Substitutions in a minibinder against a MarR family regulator

The starting design is a helical minibinder of 67 residues, set against a MarR family transcriptional regulator from Pseudomonadota.

Target sequence: MKIKPGLGELLRYLAELVDKGSEETYRNMNIRYRPRFTPVLRAMHEGAVTIQDVTAATRLTQGAVSQSVALMEQEGIVSRQQLSDGRSSALTLTPEGEALTRRLLSHWEAIFGAIATLEQDAGWPVMRSLETLIHCLETRGFQERIALASASSSVIGEQHAINRK

Starting binder sequence: GLTVEERLVEFAKETYPDPENLTRSEFEELVAAFFEYLRDNGELKNYTSDELDALSSTYDYVLEAAR

Modelled complex:
């Protein structure tokens, strides 16, 4: 049997190629920046105010968002102001965070320009296709798809017949 | 003194009755709670951002050390 790279292996290597280029670019800009901050900054730029707002606007867990916010606060990028209800905090960018965000916005525009050239070279709409695949897997997960592929064997079909009875 | 990782283990033992069996989701919340604990006590500034960021990768260490 010839073993080919699976989808997960290909996606990890693709991400590695992209991340290396992005890291080199941040280094050339003399920016010490943690990519884990990007979803938080994007959500705040689009109007998110609380950790709950950021969580709802991303595919991150609240724990992951909370960790990133704490690091961003420690690095002087965001500040917290406790809201009048006493349970939640408003997140705002500090002057340093605003300056960082402005530099990053032009860089992110350049990244999407680079992605467009990659799509032209590849000959297909990579970003849209990836979003479609994500939706497909959120709707019907990979474990179920493996099980259905195995259902051409008697083992899986036998289990389904048992469960239907 | 204790390392920041060792402090996270002590925090885990104080926070969860069975820290050696934390799921990865519970560990993520543990680290978030630990950061808030350090922040509330004025201790977050005692560590570099690199030291704090590295805690997200200590799942196996925390489970083993809590046994």
């Amino acid at each position: 049997m010839k073993i080919k790279p699976g989808l997960g292996e290909l996606l990890r290597y693709l991400a590695e190629l992209v991340d290396k280029g992005s890291e080199e670019t941040y280094r050339n800009m003399n920016i010490r920046y943690r990519p884990r901050f990007t979803p938080v900054l994007r959500a705040m730029h689009e109007g998110a105010v609380t950790i709950q707002d950021v969580t709802a606007a991303t595919r991150l867990t609240q724990g992951a968002v909370s960790q990133s916010v704490a690091l961003m606060e420690q690095e002087g990028i965001v500040s917290r102001q406790q809201l009048s209800d006493g349970r939640s905090s408003a997140l705002t960018l500090t002057p340093e965070g605003e300056a960082l965000t402005r530099r990053l916005l032009s860089h992110w525009e350049a990244i999407f320009g680079a992605i467009a050239t990659l799509e032209q070279d590849a000959g297909w709409p990579v970003m849209r296709s990836l979003e479609t695949l994500i939706h497909c897997l959120e709707t019907r997960g990979f474990q179920e798809r493996i099980a259905l592929a195995s259902a051409s064997s008697s083992v899986i079909g036998e289990q389904h017949a048992i469960n239907r009875k | 003194g204790l390392t920041v990782e060792e402090r996270l283990v002590e925090f885990a033992k104080e926070t969860y009755p069975d820290p050696e069996n934390l799921t990865r989701s519970e560990f993520e919340e543990l680290v978030a709670a630990f950061f808030e604990y350090l922040r509330d006590n004025g201790e977050l500034k005692n560590y570099t951002s690199d030291e704090l960021d590295a805690l997200s990768s200590t799942y196996d260490y925390v489970l083993e050390a809590a046994r």

The binder's second helix lies along a target helix. Binder Glu28, Val31 and Ala32 meet the target between Thr61 and Gln67, Phe35 rests on target Gln67, Ala70 and Leu71, and Glu36 and Arg39 form salt bridges with target Arg80 and Glu73, respectively. Binder Leu44 and Tyr47, in a loop, and Ser49 and Leu52, in the third helix, gather around target Gln74. Binder Asp50 and Asp53 face a basic patch of target Arg32, Arg34 and Arg36. All structures and outcomes here are computed predictions, untested by experiment.

1. What happens when V31A/R39K changes two side chains on the second helix? Predicted binding is reduced. Ala31 only grazes target Gln67, against which valine packs. Lys39 keeps the salt bridge to target Glu73 but lacks arginine's packing against Glu73 and Arg80. Lost packing is a plausible cause, although either substitution could be responsible.

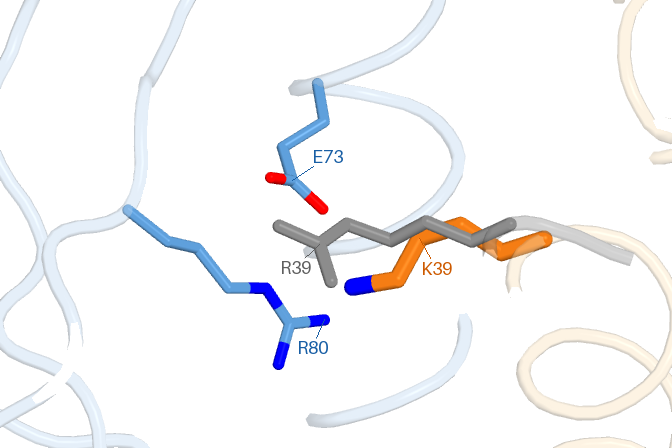
R39K beside target Glu73 and Arg80, with the old side chain gray, the new one orange and target residues blue. Throughout, dashed lines are the polar contacts of just the one model drawn; some don't hold up in repeat predictions, and the text doesn't count them.

2. Does V31K alone suit the same helix? The variant is a poorer predicted binder than the start. Lys31 hydrogen-bonds to target Gln67 and lies against Gly63, but valine's packing on Gln67 goes, as does the bond from the backbone of binder Glu28 to that glutamine. A flexible polar contact seems not to replace a compact nonpolar one here.

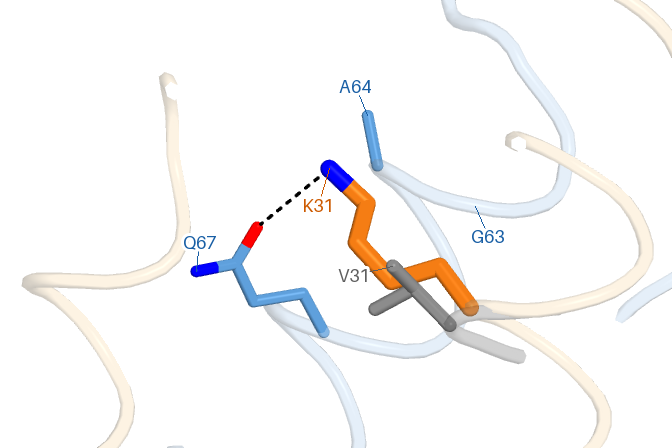
V31K near target Gly63, Ala64 and Gln67, with the old binder laid onto the new pose.

3. How does the design respond to E28F/L44I, in the second helix and the following loop? It is far inferior by the score, and no reliable pose emerges. In the start, Glu28 hydrogen-bonds to target Thr61 and Leu44 leans on target Gln74. Phenylalanine cannot make that bond, and isoleucine branches closer to the backbone, so either could disturb the fit.

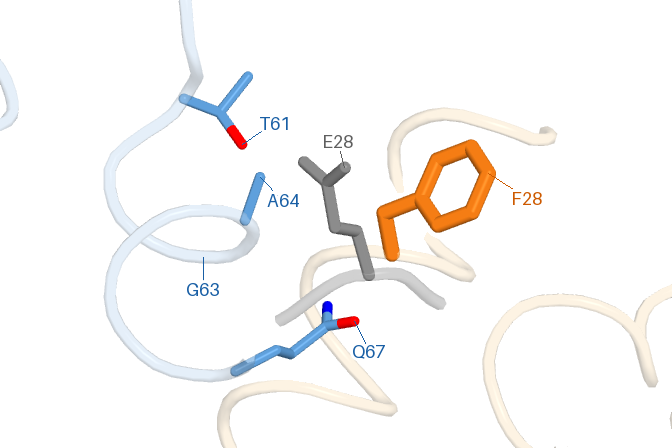
E28F with target Thr61, Gly63, Ala64 and Gln67.

4. What if F35E/R39D puts two more acids on the second helix? Predicted binding is greatly reduced, and the binder's placement becomes uncertain. The old contacts suggest why: Glu35 would bring a charge to nonpolar target Ala70 and Leu71, while Asp39 would face target Glu73 with a like charge where arginine makes a salt bridge.

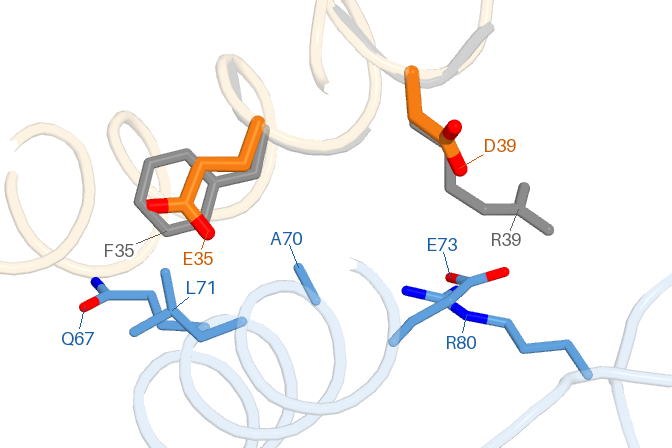
F35E/R39D laid onto the earlier pose, with target Gln67, Ala70, Leu71, Glu73 and Arg80.

5. And F35Q/E36W, at adjacent positions on that helix? This is a much poorer predicted binder, with no dependable pose. Glutamine puts a polar amide where phenylalanine covers target Ala70 and Leu71, and tryptophan removes the charge that pairs with target Arg80. Both may be costly, but their shares cannot be separated.

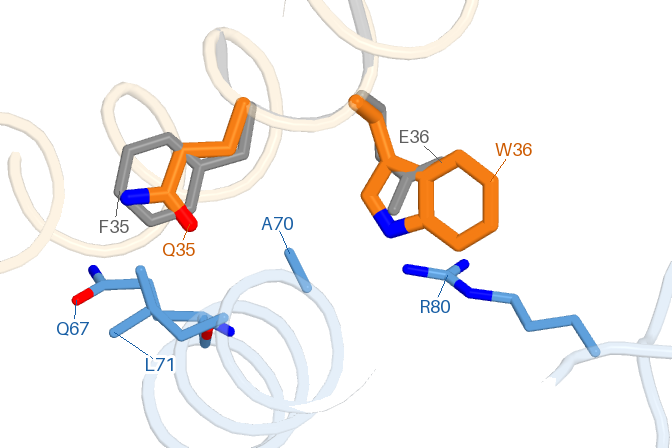
F35Q/E36W laid onto the earlier pose, with target Gln67, Ala70, Leu71 and Arg80.

6. Where does R39Y/S49E, spanning the second and third helices, leave the design? It is far inferior by the score and cannot be placed with confidence. Tyrosine cannot reproduce the salt bridge from Arg39 to target Glu73. Ser49 hydrogen-bonds to target Gln74 and Glu75, so a glutamate there may also be repelled by Glu75.

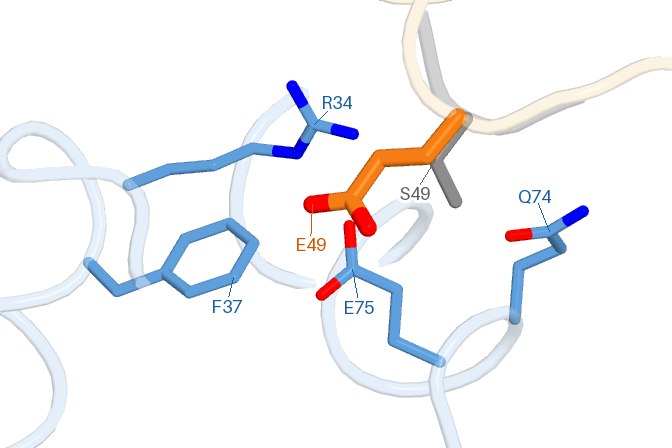
S49E laid onto the earlier pose, with target Arg34, Phe37, Gln74 and Glu75.

7. What does Y16V do in the loop after the first helix? Predicted binding is essentially unchanged. Neither tyrosine nor valine keeps a steady contact with the target, which probably explains why the ring can go. The start remains the best design so far.

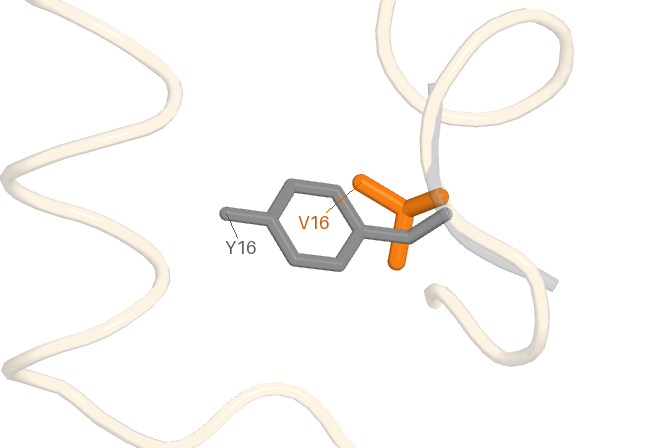
Y16V, with no target residue close enough to be drawn.

8. How about Y47L/L52H, on either side of the turn into the third helix? Predicted binding is sharply reduced, leaving no trustworthy pose. Tyr47 bonds to target Gln74 through its backbone, which leucine could also do, though the ring might support the loop. Leu52 sits against target Leu71 and Gln74, where a more polar histidine may fit badly. Neither explanation is tested separately.

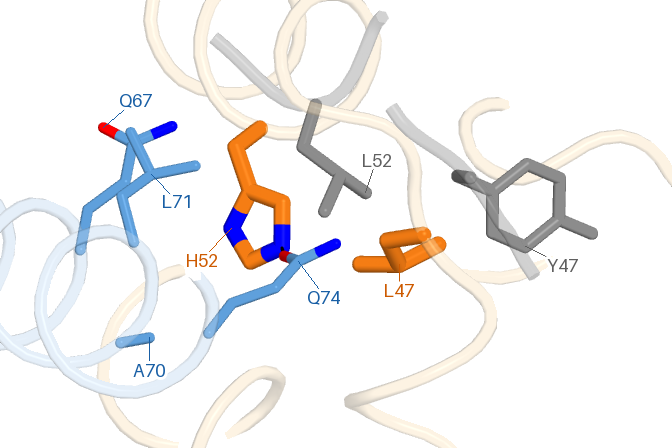
Y47L/L52H with target Gln67, Ala70, Leu71 and Gln74.

9. What comes of adding a hydroxyl to the second helix with A32T? Predicted binding is about the same, and alanine stays. Thr32 keeps the contact with target Gly63 and adds hydrogen bonds to its backbone and to Gln67. Meanwhile, binder Glu28 loses its packing on target Ala64, and binder Ser49 its bond to target Gln74. The gains and losses may cancel.

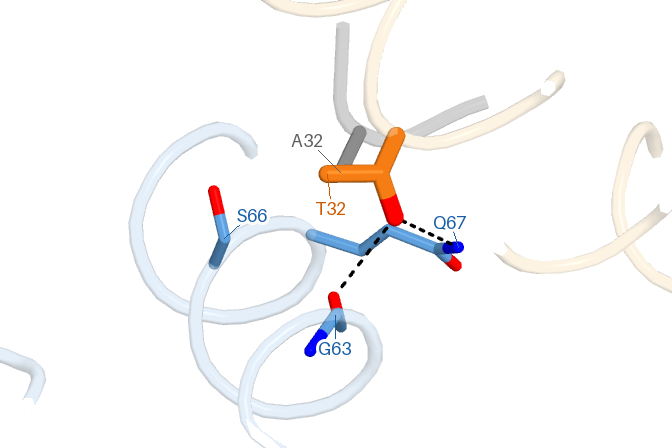
A32T with target Gly63, Ser66 and Gln67.

10. How does that stretch of helix take E28K/A32L? The variant is a far poorer predicted binder, and its pose is unresolved. Lysine reverses the charge of the side chain that bonds to target Thr61, while leucine adds bulk where alanine already touches target Gly63. A lost bond, crowding or both could account for this.

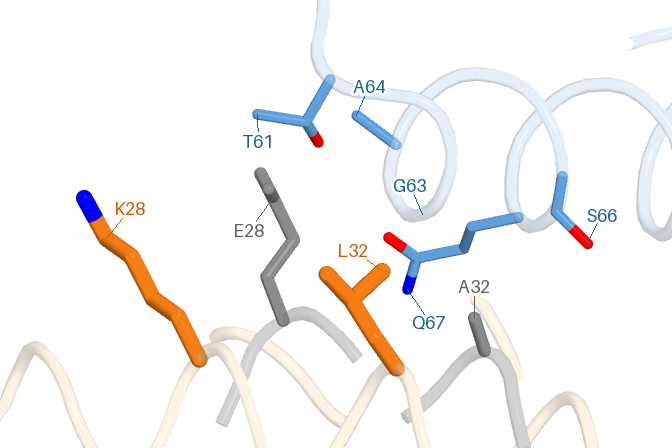
E28K/A32L with target Thr61, Gly63, Ala64, Ser66 and Gln67.

11. What follows from E5K/F35M, in the first and second helices? Predicted binding is improved, and both substitutions enter the best design so far. Met35 covers target Gln67, Ala70 and Leu71 as phenylalanine does, and binder Ser49 trades a hydrogen bond to target Gln74 for one to Arg34. Flexible methionine may fit this patch more comfortably. Position 5 has no steady target contact before or after, but its charge reversal could still contribute.

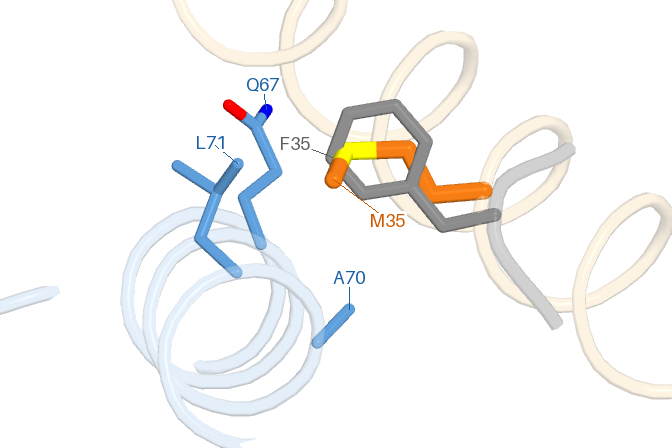
F35M with target Gln67, Ala70 and Leu71.

12. What if A32G now removes a methyl group from the second helix? The variant is superior by the score and becomes the best design so far. Where alanine packs against target Gly63, glycine only brushes Gly63, Ser66 and Gln67. Binder Glu29 gains a hydrogen bond to the backbone of target Gln62, and binder Ser49 and the Leu44 backbone gain bonds to target Gln74. Binder Glu28 lets go of target Ala64 and Gln67, and Ser49 of target Arg34. The benefit may come from the helix settling differently.

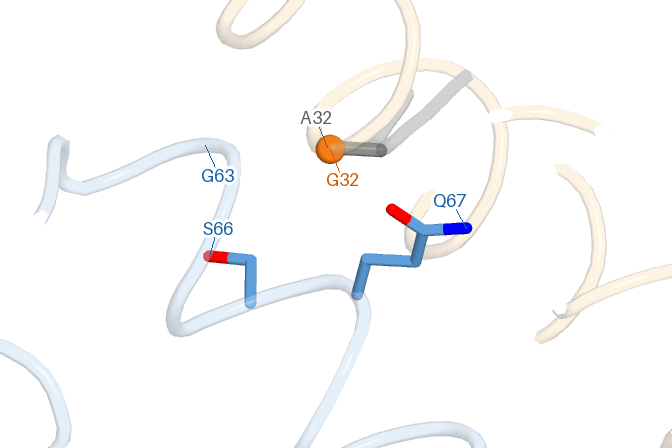
A32G with target Gly63, Ser66 and Gln67.

13. How does M35L/R39H fare further along that helix? It is inferior by the score to the best design so far. Leu35 touches target Gln67 and Ala70 but misses Leu71, which methionine reaches. His39 stays against target Arg80 and offers Glu73 a hydrogen bond in place of a salt bridge. Either loss could matter.

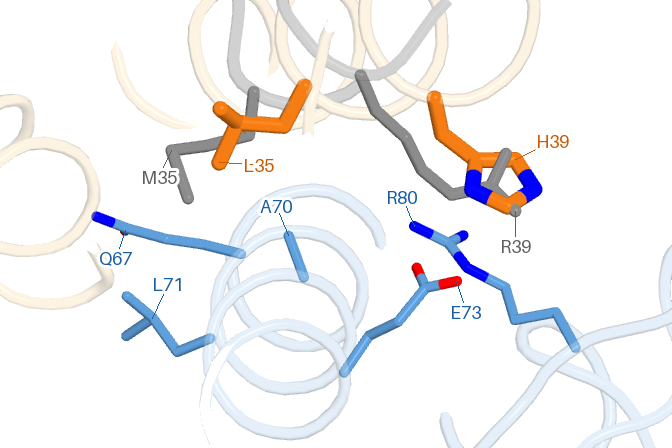
M35L/R39H with target Gln67, Ala70, Leu71, Glu73 and Arg80.

14. What about E28T/S49N, which exchanges polar residues on the second and third helices? Predicted binding is roughly unchanged, and neither substitution is kept. Thr28 still hydrogen-bonds to target Thr61, and Asn49 to target Gln74 and Glu75, though it packs against Leu71 instead of Glu75. Despite some contacts lost elsewhere, preserving these bonds may be enough.

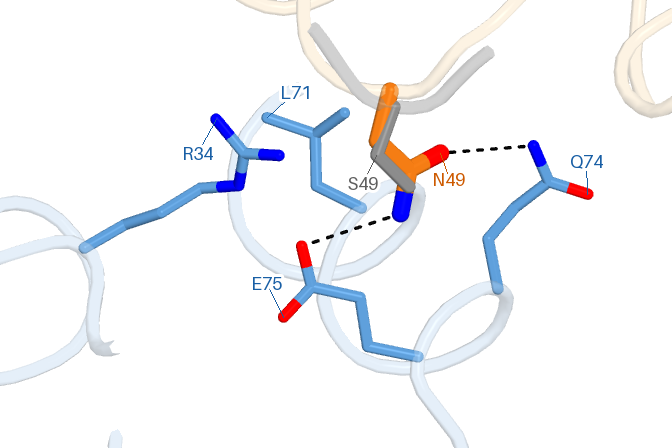
S49N with target Arg34, Leu71, Gln74 and Glu75.

15. What does R39H do with binder Met35 left in place? It gives a poorer predicted binder. Histidine again touches target Arg80 and hydrogen-bonds to Glu73, losing the salt bridge and packing there, while binder Glu29 loses its bond to target Gln62. This substitution is thus costly by itself, probably for want of arginine's charge and reach. The separate effect of M35L remains unknown.

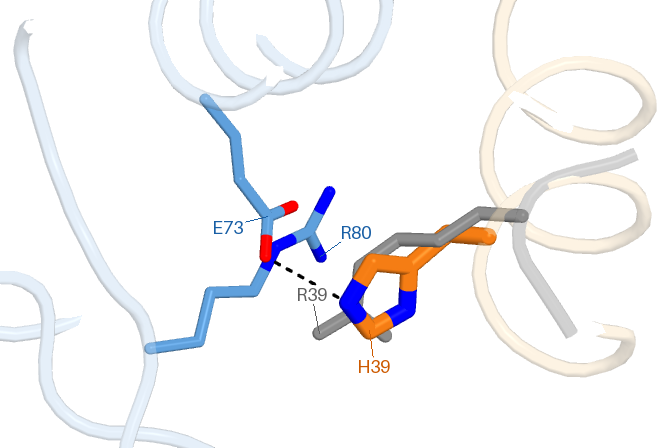
R39H with target Glu73 and Arg80.

16. How does an aromatic ring sit on the third helix in L52Y? Predicted binding is greatly reduced, with no convincing pose. In the best design so far, Leu52 bonds to target Gln67 through its backbone, so that contact alone does not explain the result. The larger ring may crowd the interface or the binder's own core.

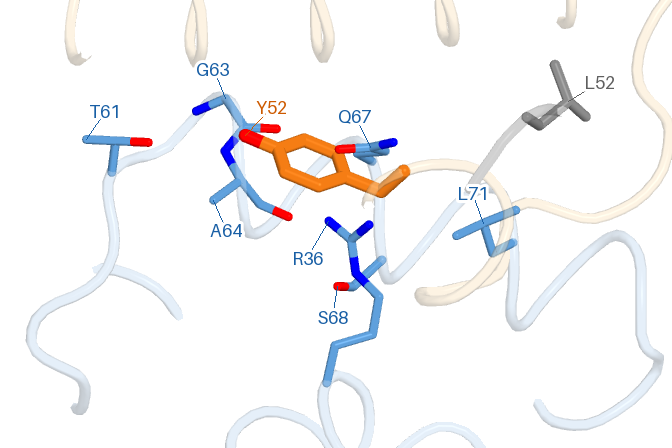
L52Y laid onto the earlier pose, with target residues including Arg36, Ala64, Gln67, Ser68 and Leu71.

17. What happens when S49K puts a positive charge early in the third helix? The variant is inferior by the score. Lys49 lies against target Gln74 and Glu75, but loses serine's hydrogen bonds to both and forms no salt bridge. The backbone of binder Tyr47 also releases Gln74. Since asparagine keeps serine's bonds, this site appears to prefer a short polar group.

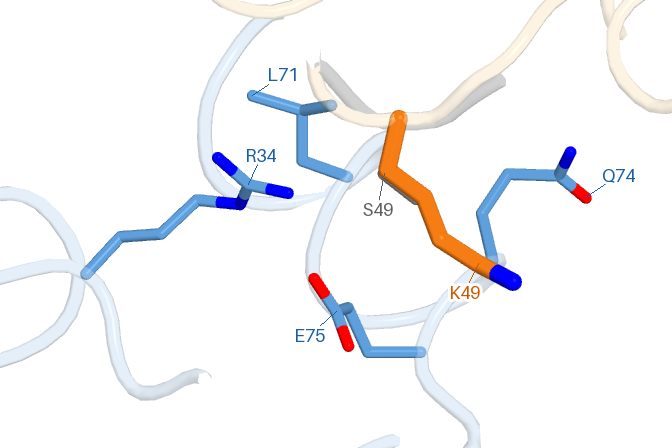
S49K with target Arg34, Leu71, Gln74 and Glu75.

18. And G32A/A66S, which restores a methyl on the second helix and alters the end of the third? Predicted binding is reduced. Ala32 again rests on target Gly63, and the bonds from binder Glu29, Leu44 and Leu52 to target Gln62, Gln74 and Gln67, respectively, disappear. Position 66 makes no lasting target contact either way. The earlier result for A32G alone points to position 32, though Ser66 may play a part.

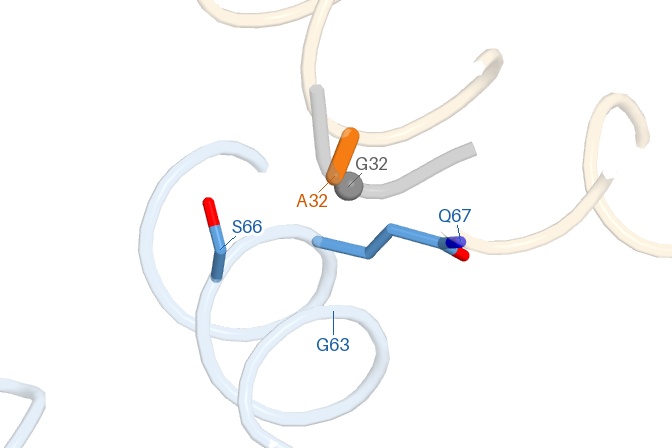
G32A with target Gly63, Ser66 and Gln67.

The best design overall is variant 12, carrying E5K/A32G/F35M. It is a far better predicted binder than the start, with a confidently modelled interface.

Final binder sequence: GLTVKERLVEFAKETYPDPENLTRSEFEELVGAFMEYLRDNGELKNYTSDELDALSSTYDYVLEAAR

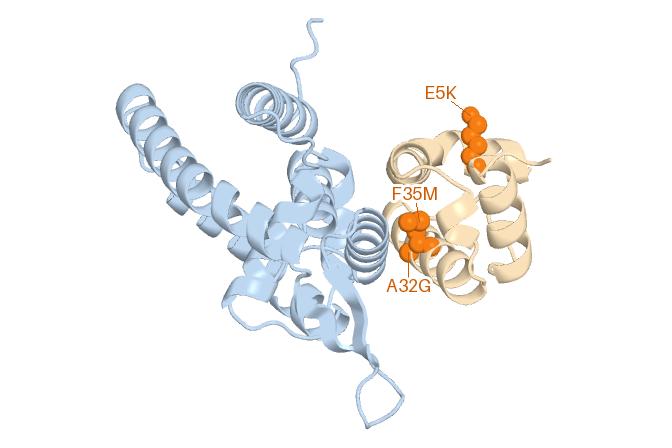
The whole final complex, with the target pale blue, the binder pale orange and side chains that differ from the start as orange spheres.

What, then, does this target want? On the binder's second helix, the predictions favor glycine at 32, opposite target Gly63, valine at 31 against Gln67, and a nonpolar side chain such as methionine at 35, spanning Gln67, Ala70 and Leu71. Around these they favor hydrogen-bonding residues at 28 and 29 for target Thr61 and the backbone of Gln62 and Gly63, and arginine at 39 for target Glu73. Further on, a short polar residue at 49 suits target Gln74 and Glu75, with the binder backbone at 44 and 47 also holding Gln74.

The modelled interface also pairs binder Glu36 with target Arg80, Asp50 and Asp53 with the target's basic patch, and Ser56 with target Arg36 and Gln67, although no variant tests these separately. The predictions argue against lysine at 31 or 49, histidine at 39, and tyrosine in place of leucine at 52. Less certainly, because the substitutions come in pairs, they disfavor polar residues at 35 or 52, bulk at 32 or 36, phenylalanine or lysine at 28, and aspartate, tyrosine or lysine at 39.